# Editing a helical minibinder against ubiquitin-40S ribosomal protein S31

The target is ubiquitin-40S ribosomal protein S31 from Anaeramoeba flamelloides, or possibly one domain of it.

Target sequence: MKIYIITERARTITLEVADSTEIMHIKLQIMINEGTPIELQKIVFNEEELEENRTLKSYNIVNESTLYLFRLERQVGEADMTDERKVFETFENL

Starting binder sequence: SEEDLKEFKRKEIRLAERLAERVERRLERKGRNKDLVRTVLEIAVEIIEEIKDKEEIKRLLRRFLRAQISILKLFEAREEEEEEQ

Modelled complex:
Amino acid sequence: MKIYIITERARTITLEVADSTEIMHIKLQIMINEGTPIELQKIVFNEEELEENRTLKSYNIVNESTLYLFRLERQVGEADMTDERKVFETFENL
Amino acid sequence: SEEDLKEFKRKEIRLAERLAERVERRLERKGRNKDLVRTVLEIAVEIIEEIKDKEEIKRLLRRFLRAQISILKLFEAREEEEEEQ
Repeated sequence: MKIYIITERARTITLEVADSTEIMHIKLQIMINEGTPIELQKIVFNEEELEENRTLKSYNIVNESTLYLFRLERQVGEADMTDERKVFETFENL
Repeated sequence: SEEDLKEFKRKEIRLAERLAERVERRLERKGRNKDLVRTVLEIAVEIIEEIKDKEEIKRLLRRFLRAQISILKLFEAREEEEEEQ
């Protein structure tokens, strides 16, 4: 089934998913599309913030449903996971 | 040319596949489910097929790498919580 993610920048991301898909999978798909780290993602459906360990089915999300993505603010002093050199070095050591 | 772009996409997709295989092997040694790794790979491939600019493809691959690392770190954090309990 298809779902639509509308971002704060008014872009629409279309995702192909199953109703058994967990919200964590949705957040990872958004990260690849937008680059927003999963810990900074807030996803809302029907005015309810979605929990990462639940499925789309548990929220009654169906084909062609529209979800909203909000970017949370990183707290002062928190490490940013976007260091591309460290990412590259991690893959070199696998 | 379209032929040059198609060859570039094929090479970048094989790189993404190889990196995903490395992450899958690490998760398998830890006994965790690798479905997330495959899902992220499939999405990246679909997006690459639609991109016409090589620099955008390179930027996508960097986001792909970060997503795969996030999966590994999420998996490691959950293991630590389970061991403490």

All structures and effects here are a model's predictions rather than measurements, and real binding may differ.

## Surface positions on the binder's helices

The first design combines R62->Y and R63->Q in binder helix 3, and the model finds it less likely to bind than the start. Neither version settles into a reliable position on the target, so contacts cannot explain the drop. The starting sequence remains the working design.

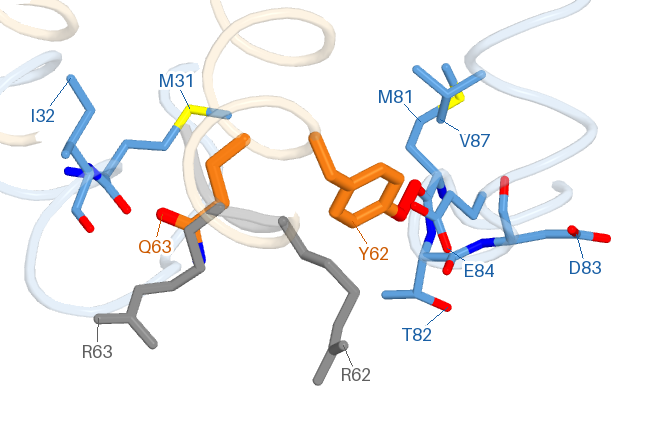
R62->Y and R63->Q, with old side chains in gray, new ones in orange and target residues including M31, I32, E84 and V87 in blue. Only one of the repeated predictions is pictured each time, with dashes for its possible hydrogen bonds; a bond that most other predictions lack is treated as absent in the text.

Pairing R22->V in helix 1 with R62->Q also lowers the predicted chance of binding. Again two long, positive side chains become neutral ones, and again the placement is too uncertain to interpret. Both edits are dropped.

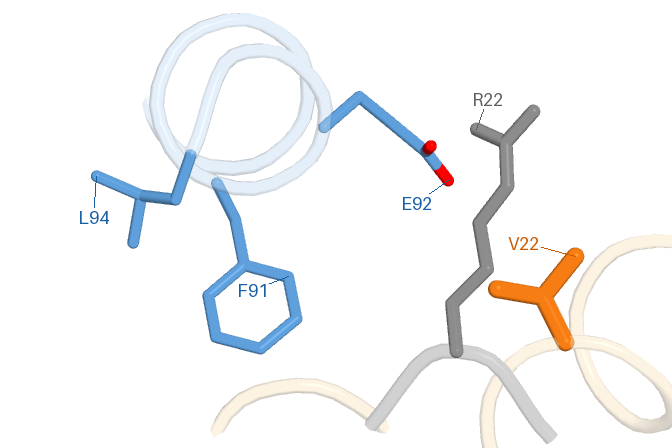
R22->V, shown with target F91, E92 and L94.

With A44->R in helix 2 and L74->A in helix 3, the binder is less likely to bind, by the model. One edit adds bulk and charge while the other removes hydrophobic surface. Either could disturb a helical bundle, but there is no dependable complex to show that, and neither is kept.

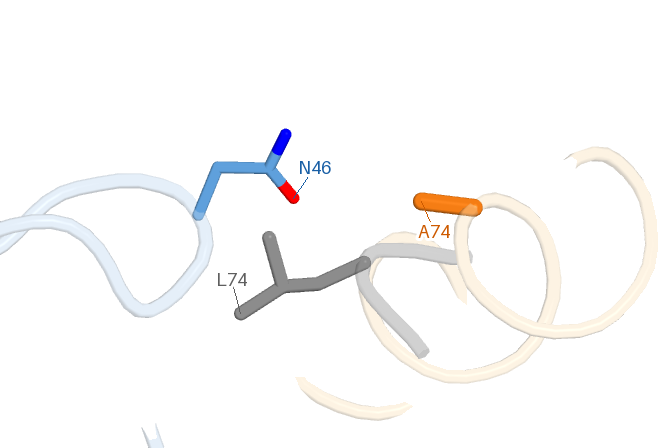
L74->A near target N46, with the old binder overlaid on the new pose.

R22->K on its own leaves the modelled likelihood of binding about the same. The lysine keeps the positive charge and hydrogen-bonds to the backbone of target F91, whereas the arginine had no well-defined placement. That bond brings no clear benefit, so R22 stays.

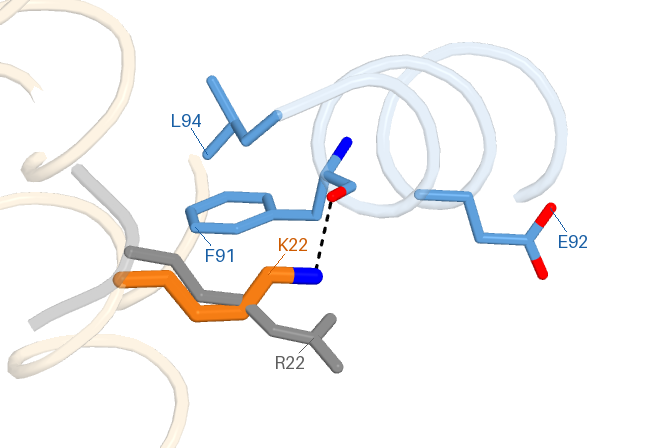
R22->K beside target F91, E92 and L94.

L36->S, in helix 2, makes binding less likely in the prediction. A hydrophobic side chain gives way to a small polar one, but the model cannot place either version with confidence, leaving the cause open. The edit is discarded.

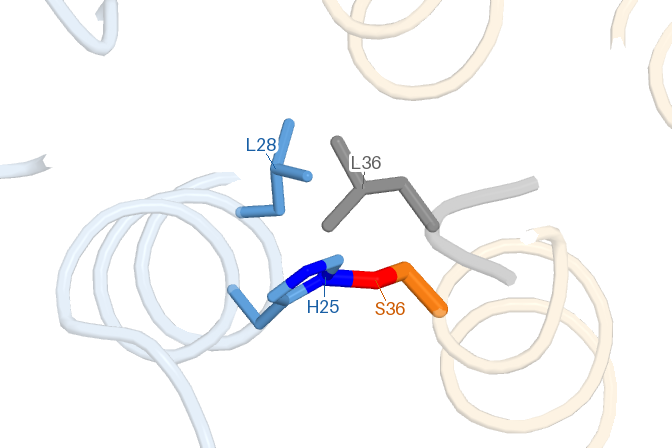
L36->S, with target H25 and L28.

The model rates K73->F in helix 3 about as likely to bind as the start. Where the lysine had no reliable position, the aromatic ring just grazes target T90, probably burying too little surface to matter. The working design is still the starting sequence.

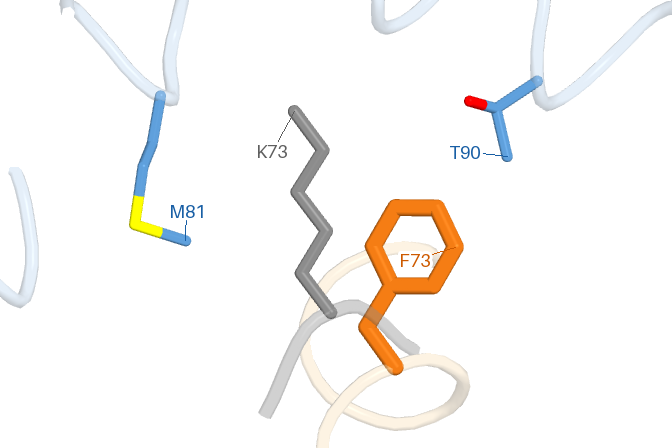
K73->F near target M81 and T90.

## Helices 2 and 3 and the target surface from E22 to I32

Next come L36->Y and F64->T together, and this design is more likely to bind, by the model. The previously uncertain complex now has definable contacts. Binder Y36 hydrogen-bonds to target E22 and rests against M24 and L28, while binder T64 only brushes target I32.

Tyrosine suits a spot where an acid sits beside hydrophobic residues, since its hydroxyl can serve the former and its ring the latter. Removing the bulky F64 may also help, and the two effects cannot be separated. Both edits enter the working design.

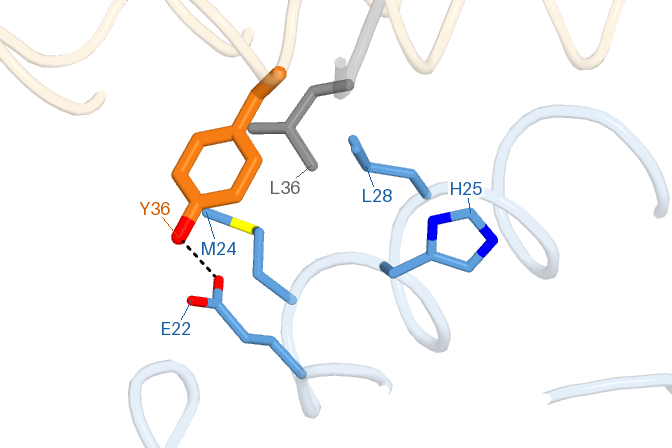
L36->Y, with target E22, M24, H25 and L28.

## Helix 3 and the target's I32 and C-terminal region

L65->K makes little difference to the predicted chance of binding. The leucine touched target V87 only lightly, and the lysine finds no lasting partner. Elsewhere, binder R22 moves its backbone hydrogen bond from target F91 to L94, and binder S70 meets target M81. Binder T39 and R63 lose their side-chain packing with target H25 and I32, respectively. These shifts seem to balance out, and L65 is retained.

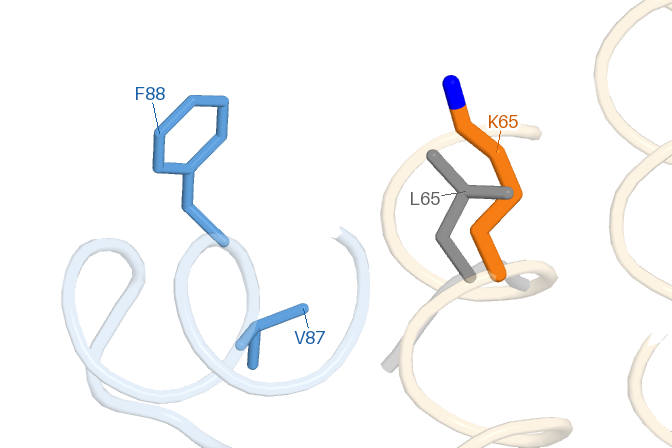
L65->K beside target V87 and F88.

For R63->Q, now tried alone, the model's verdict is essentially unchanged. The arginine lay against target I32 and hydrogen-bonded to its backbone. Glutamine loses the bond but keeps the I32 contact and adds target G35, which suggests that a positive charge is not required here. The working design keeps R63.

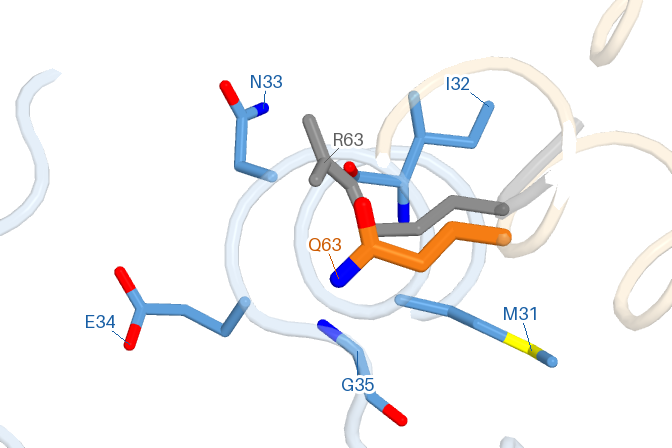
R63->Q along target residues M31 to G35.

A design with K73->R comes out neither more nor less likely to bind in the model. Arginine makes fuller contact with target M81 than the lysine's glancing one, to no clear effect. Since phenylalanine was also neutral earlier, this position appears tolerant. K73 stays.

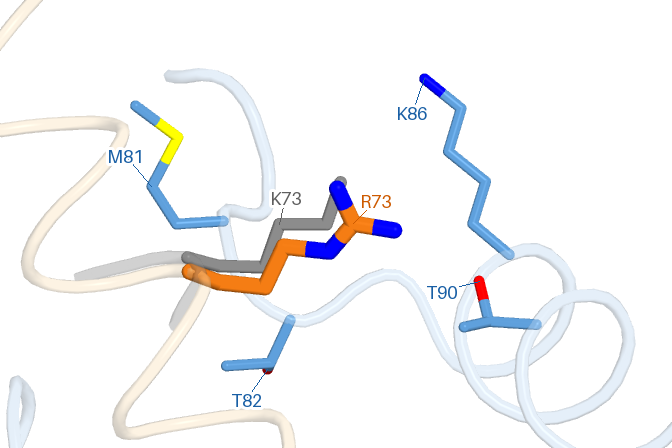
K73->R, with target M81, T82, K86 and T90.

The pair I43->V and R66->L is less likely to bind, by the model. Binder I43 spanned target L28, Q29 and I32, and the shorter valine no longer reaches L28. Binder L66 keeps the arginine's contacts with target T82 and V87 and adds M31. Binder Y36 gains target H25, but binder T39 loses target L28 and binder R78 loses its salt bridge with target E52.

Thinner coverage of L28 and the missing salt bridge are plausible causes, although neither edit can be blamed individually. Both are set aside.

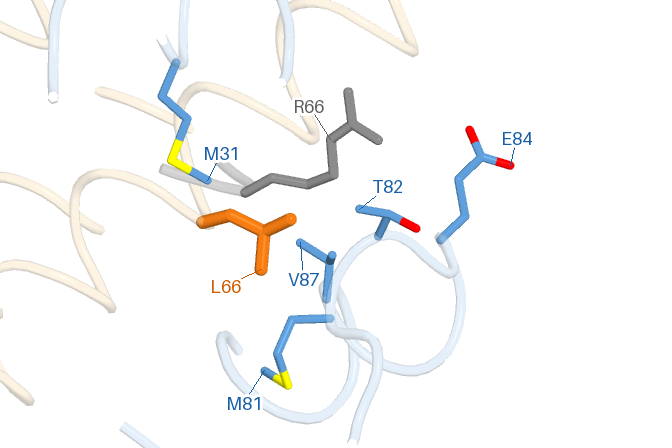
R66->L among target M31, M81, T82, E84 and V87.

## Helix 2 and the target's E22 to N33 stretch, with contacts from the other helices

I47->S raises the modelled likelihood of binding. The isoleucine only skimmed target I32 and N33, whereas serine hydrogen-bonds to N33. A large hydrophobic group probably earns little beside a polar amide, while a small hydroxyl gives that amide a partner. S47 joins the working design.

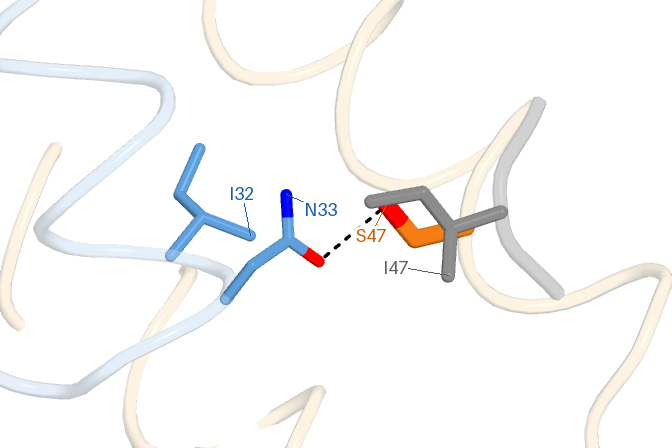
I47->S next to target I32 and N33.

When Y36->V is combined with T39->M, the design is far less likely to bind, by the model. Binder Y36 had bonded to target E22 and covered M24 and L28, and binder T39 had leaned on target H25 and L28. After the edits, the binder has no trustworthy placement at all.

Valine has neither tyrosine's reach nor its hydroxyl, and the earlier leucine and serine versions were also poorly placed. That points to Y36 as an anchor, though methionine at 39 could contribute to the loss. Neither edit is carried forward.

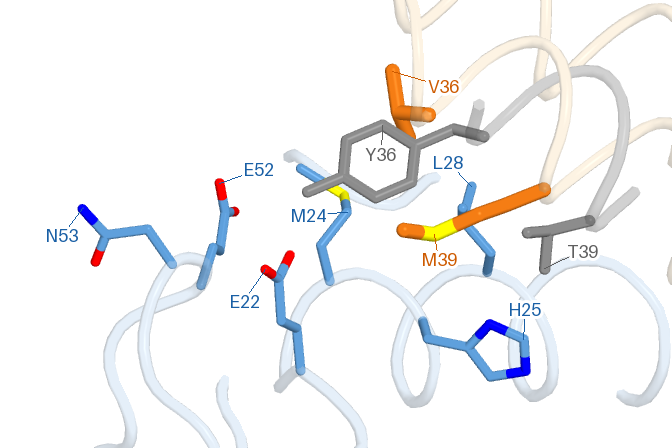
Y36->V and T39->M, with target E22, M24, H25, L28, E52 and N53.

R22->K returns alongside R63->E, and the model considers the result less likely to bind. Binder R22 touched target F91 and L94 and bonded to the F91 backbone, but the lysine retains only L94. Binder R63 contacted target I32 and G35 and bonded to the I32 backbone, while glutamate holds no stable contact. Binder Y36 and I43 also slip off target L28, and binder V40 off target I32. New contacts from binder R66, I69 and S70 to target M31, M81 and E39, respectively, evidently do not compensate.

Glutamate cannot donate a hydrogen bond to a backbone carbonyl and may be repelled by this acidic target. That makes it a reasonable suspect, but it is not tested alone. Both arginines remain.

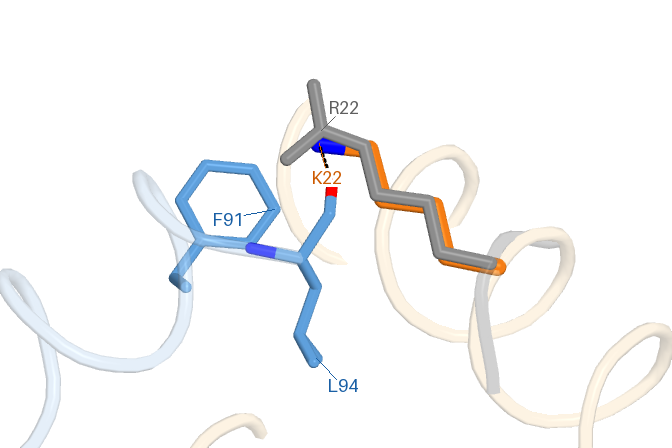
R22->K near target F91 and L94, with the old binder overlaid on the new pose.

Trimming helix 2 with V40->A makes the binder more likely to bind in the prediction. Valine sat firmly against target L28 and I32, and alanine makes only faint contact with them. However, binder L60 and A67 now reach target I32, while binder Y36 gives up target L28 and binder L65 gives up target F88.

One reading is that valine acted as a spacer, and removing it lets helix 3 settle around I32. The edit is adopted.

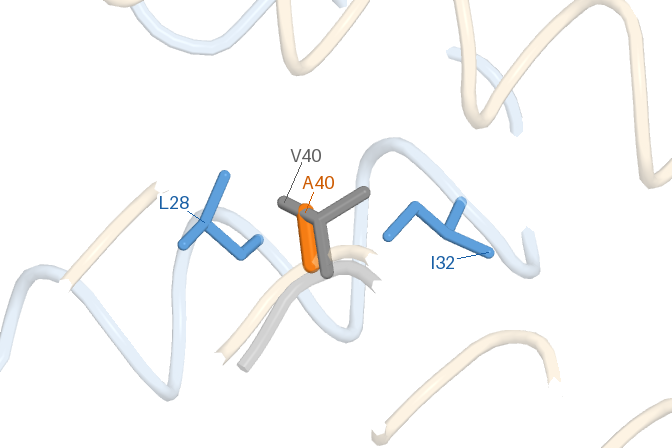
V40->A facing target L28 and I32.

## Around target H25 and I32

With T39->Q and R63->N, the predicted chance of binding goes up. Binder Q39 trades the threonine's packing against target H25 and L28 for a hydrogen bond to H25. Binder N63 preserves both the contact with target I32 and the bond to its backbone, using a shorter, uncharged side chain. Binder R66 also gains contact with target M31 and a bond to the G35 backbone, while binder S70 leaves target I38.

Amides can donate hydrogen bonds without adding charge, which may suit both sites. The credit belongs to the pair, and both edits go into the working design.

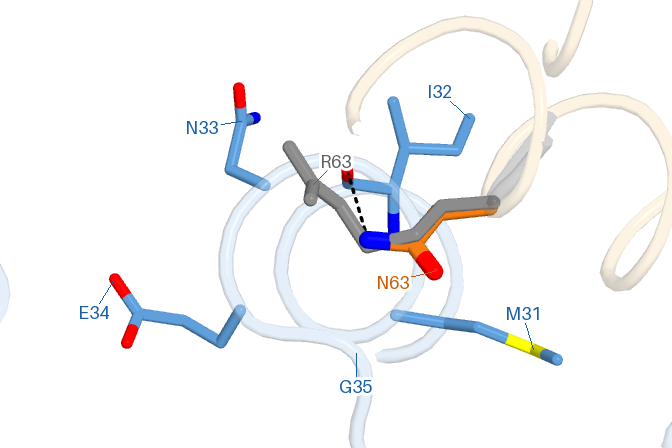
R63->N along target residues M31 to G35.

T64->W gives a design that is less likely to bind, by the model. Tryptophan presses against target I32, which threonine hardly reached. Binder A40 gains target L28, and binder L65 and I69 gain target F91, but binder R22 and L72 lose their packing with target F91 and L94, respectively.

The added contact does not translate into a better prediction. Perhaps the large ring shifts the binder, which would fit the poorly placed designs that carried F64. T64 stays.

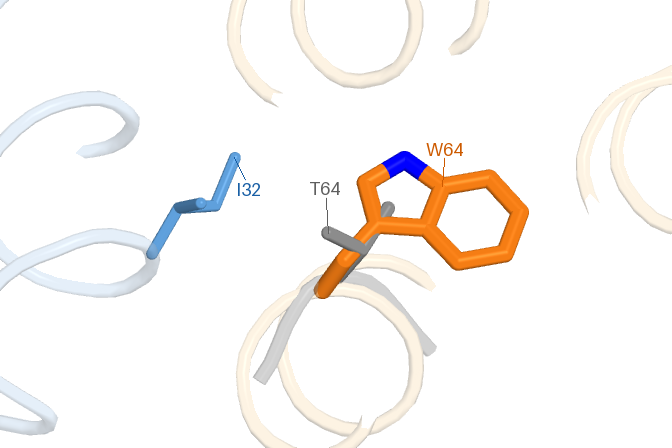
T64->W beside target I32.

## What the target wants from a binder

The best design overall carries L36->Y, T39->Q, V40->A, I47->S, R63->N and F64->T. By the model, it is far more likely to bind than the start, and its interface is confidently predicted.

Final binder sequence: SEEDLKEFKRKEIRLAERLAERVERRLERKGRNKDYVRQALEIAVESIEEIKDKEEIKRLLRNTLRAQISILKLFEAREEEEEEQ

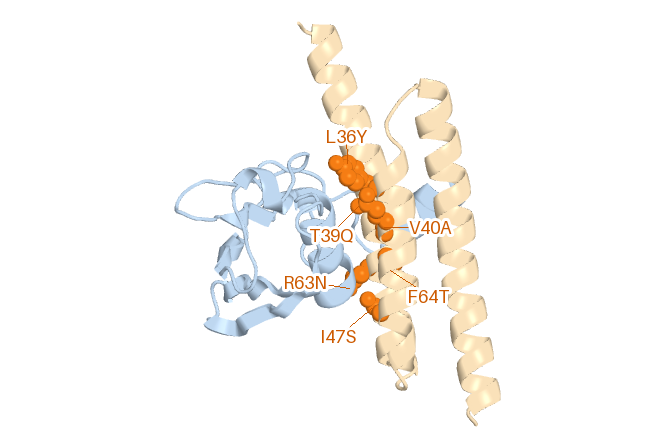
The final complex, with the target in pale blue, the binder in pale orange and side chains that differ from the start as orange spheres.

The predictions favor a hydrophobic center around target L28, M31 and I32, covered by binder I43, L60, A67 and I71. They also favor leaving room there, with alanine at binder position 40 and a modest residue such as threonine at 64.

Around that center, the model prefers well-placed polar groups. Binder Y36 bonds to target E22 while covering M24, binder Q39 and S47 bond to target H25 and N33, and binder N63 bonds to the target's I32 backbone.

The target's C-terminal region offers a second hydrophobic surface, where binder L19, L65, I69 and L72 meet target V87, F88, T90, F91 and L94. Arginines complete the modelled interface: binder R22 bonds to the backbone of target F91, and binder R66 to those of target G35 and T82. Binder R62 and R78 form salt bridges with target E84 and E52. These roles rest mostly on the predicted structure, and binder positions 65 and 73 tolerate the changes tried.

The predictions argue against a small side chain at binder position 36 and a bulky aromatic at 64. With less certainty, because those edits came in pairs, they also disfavor an acid at 63, methionine at 39, shortening I43 and replacing R62 or R66.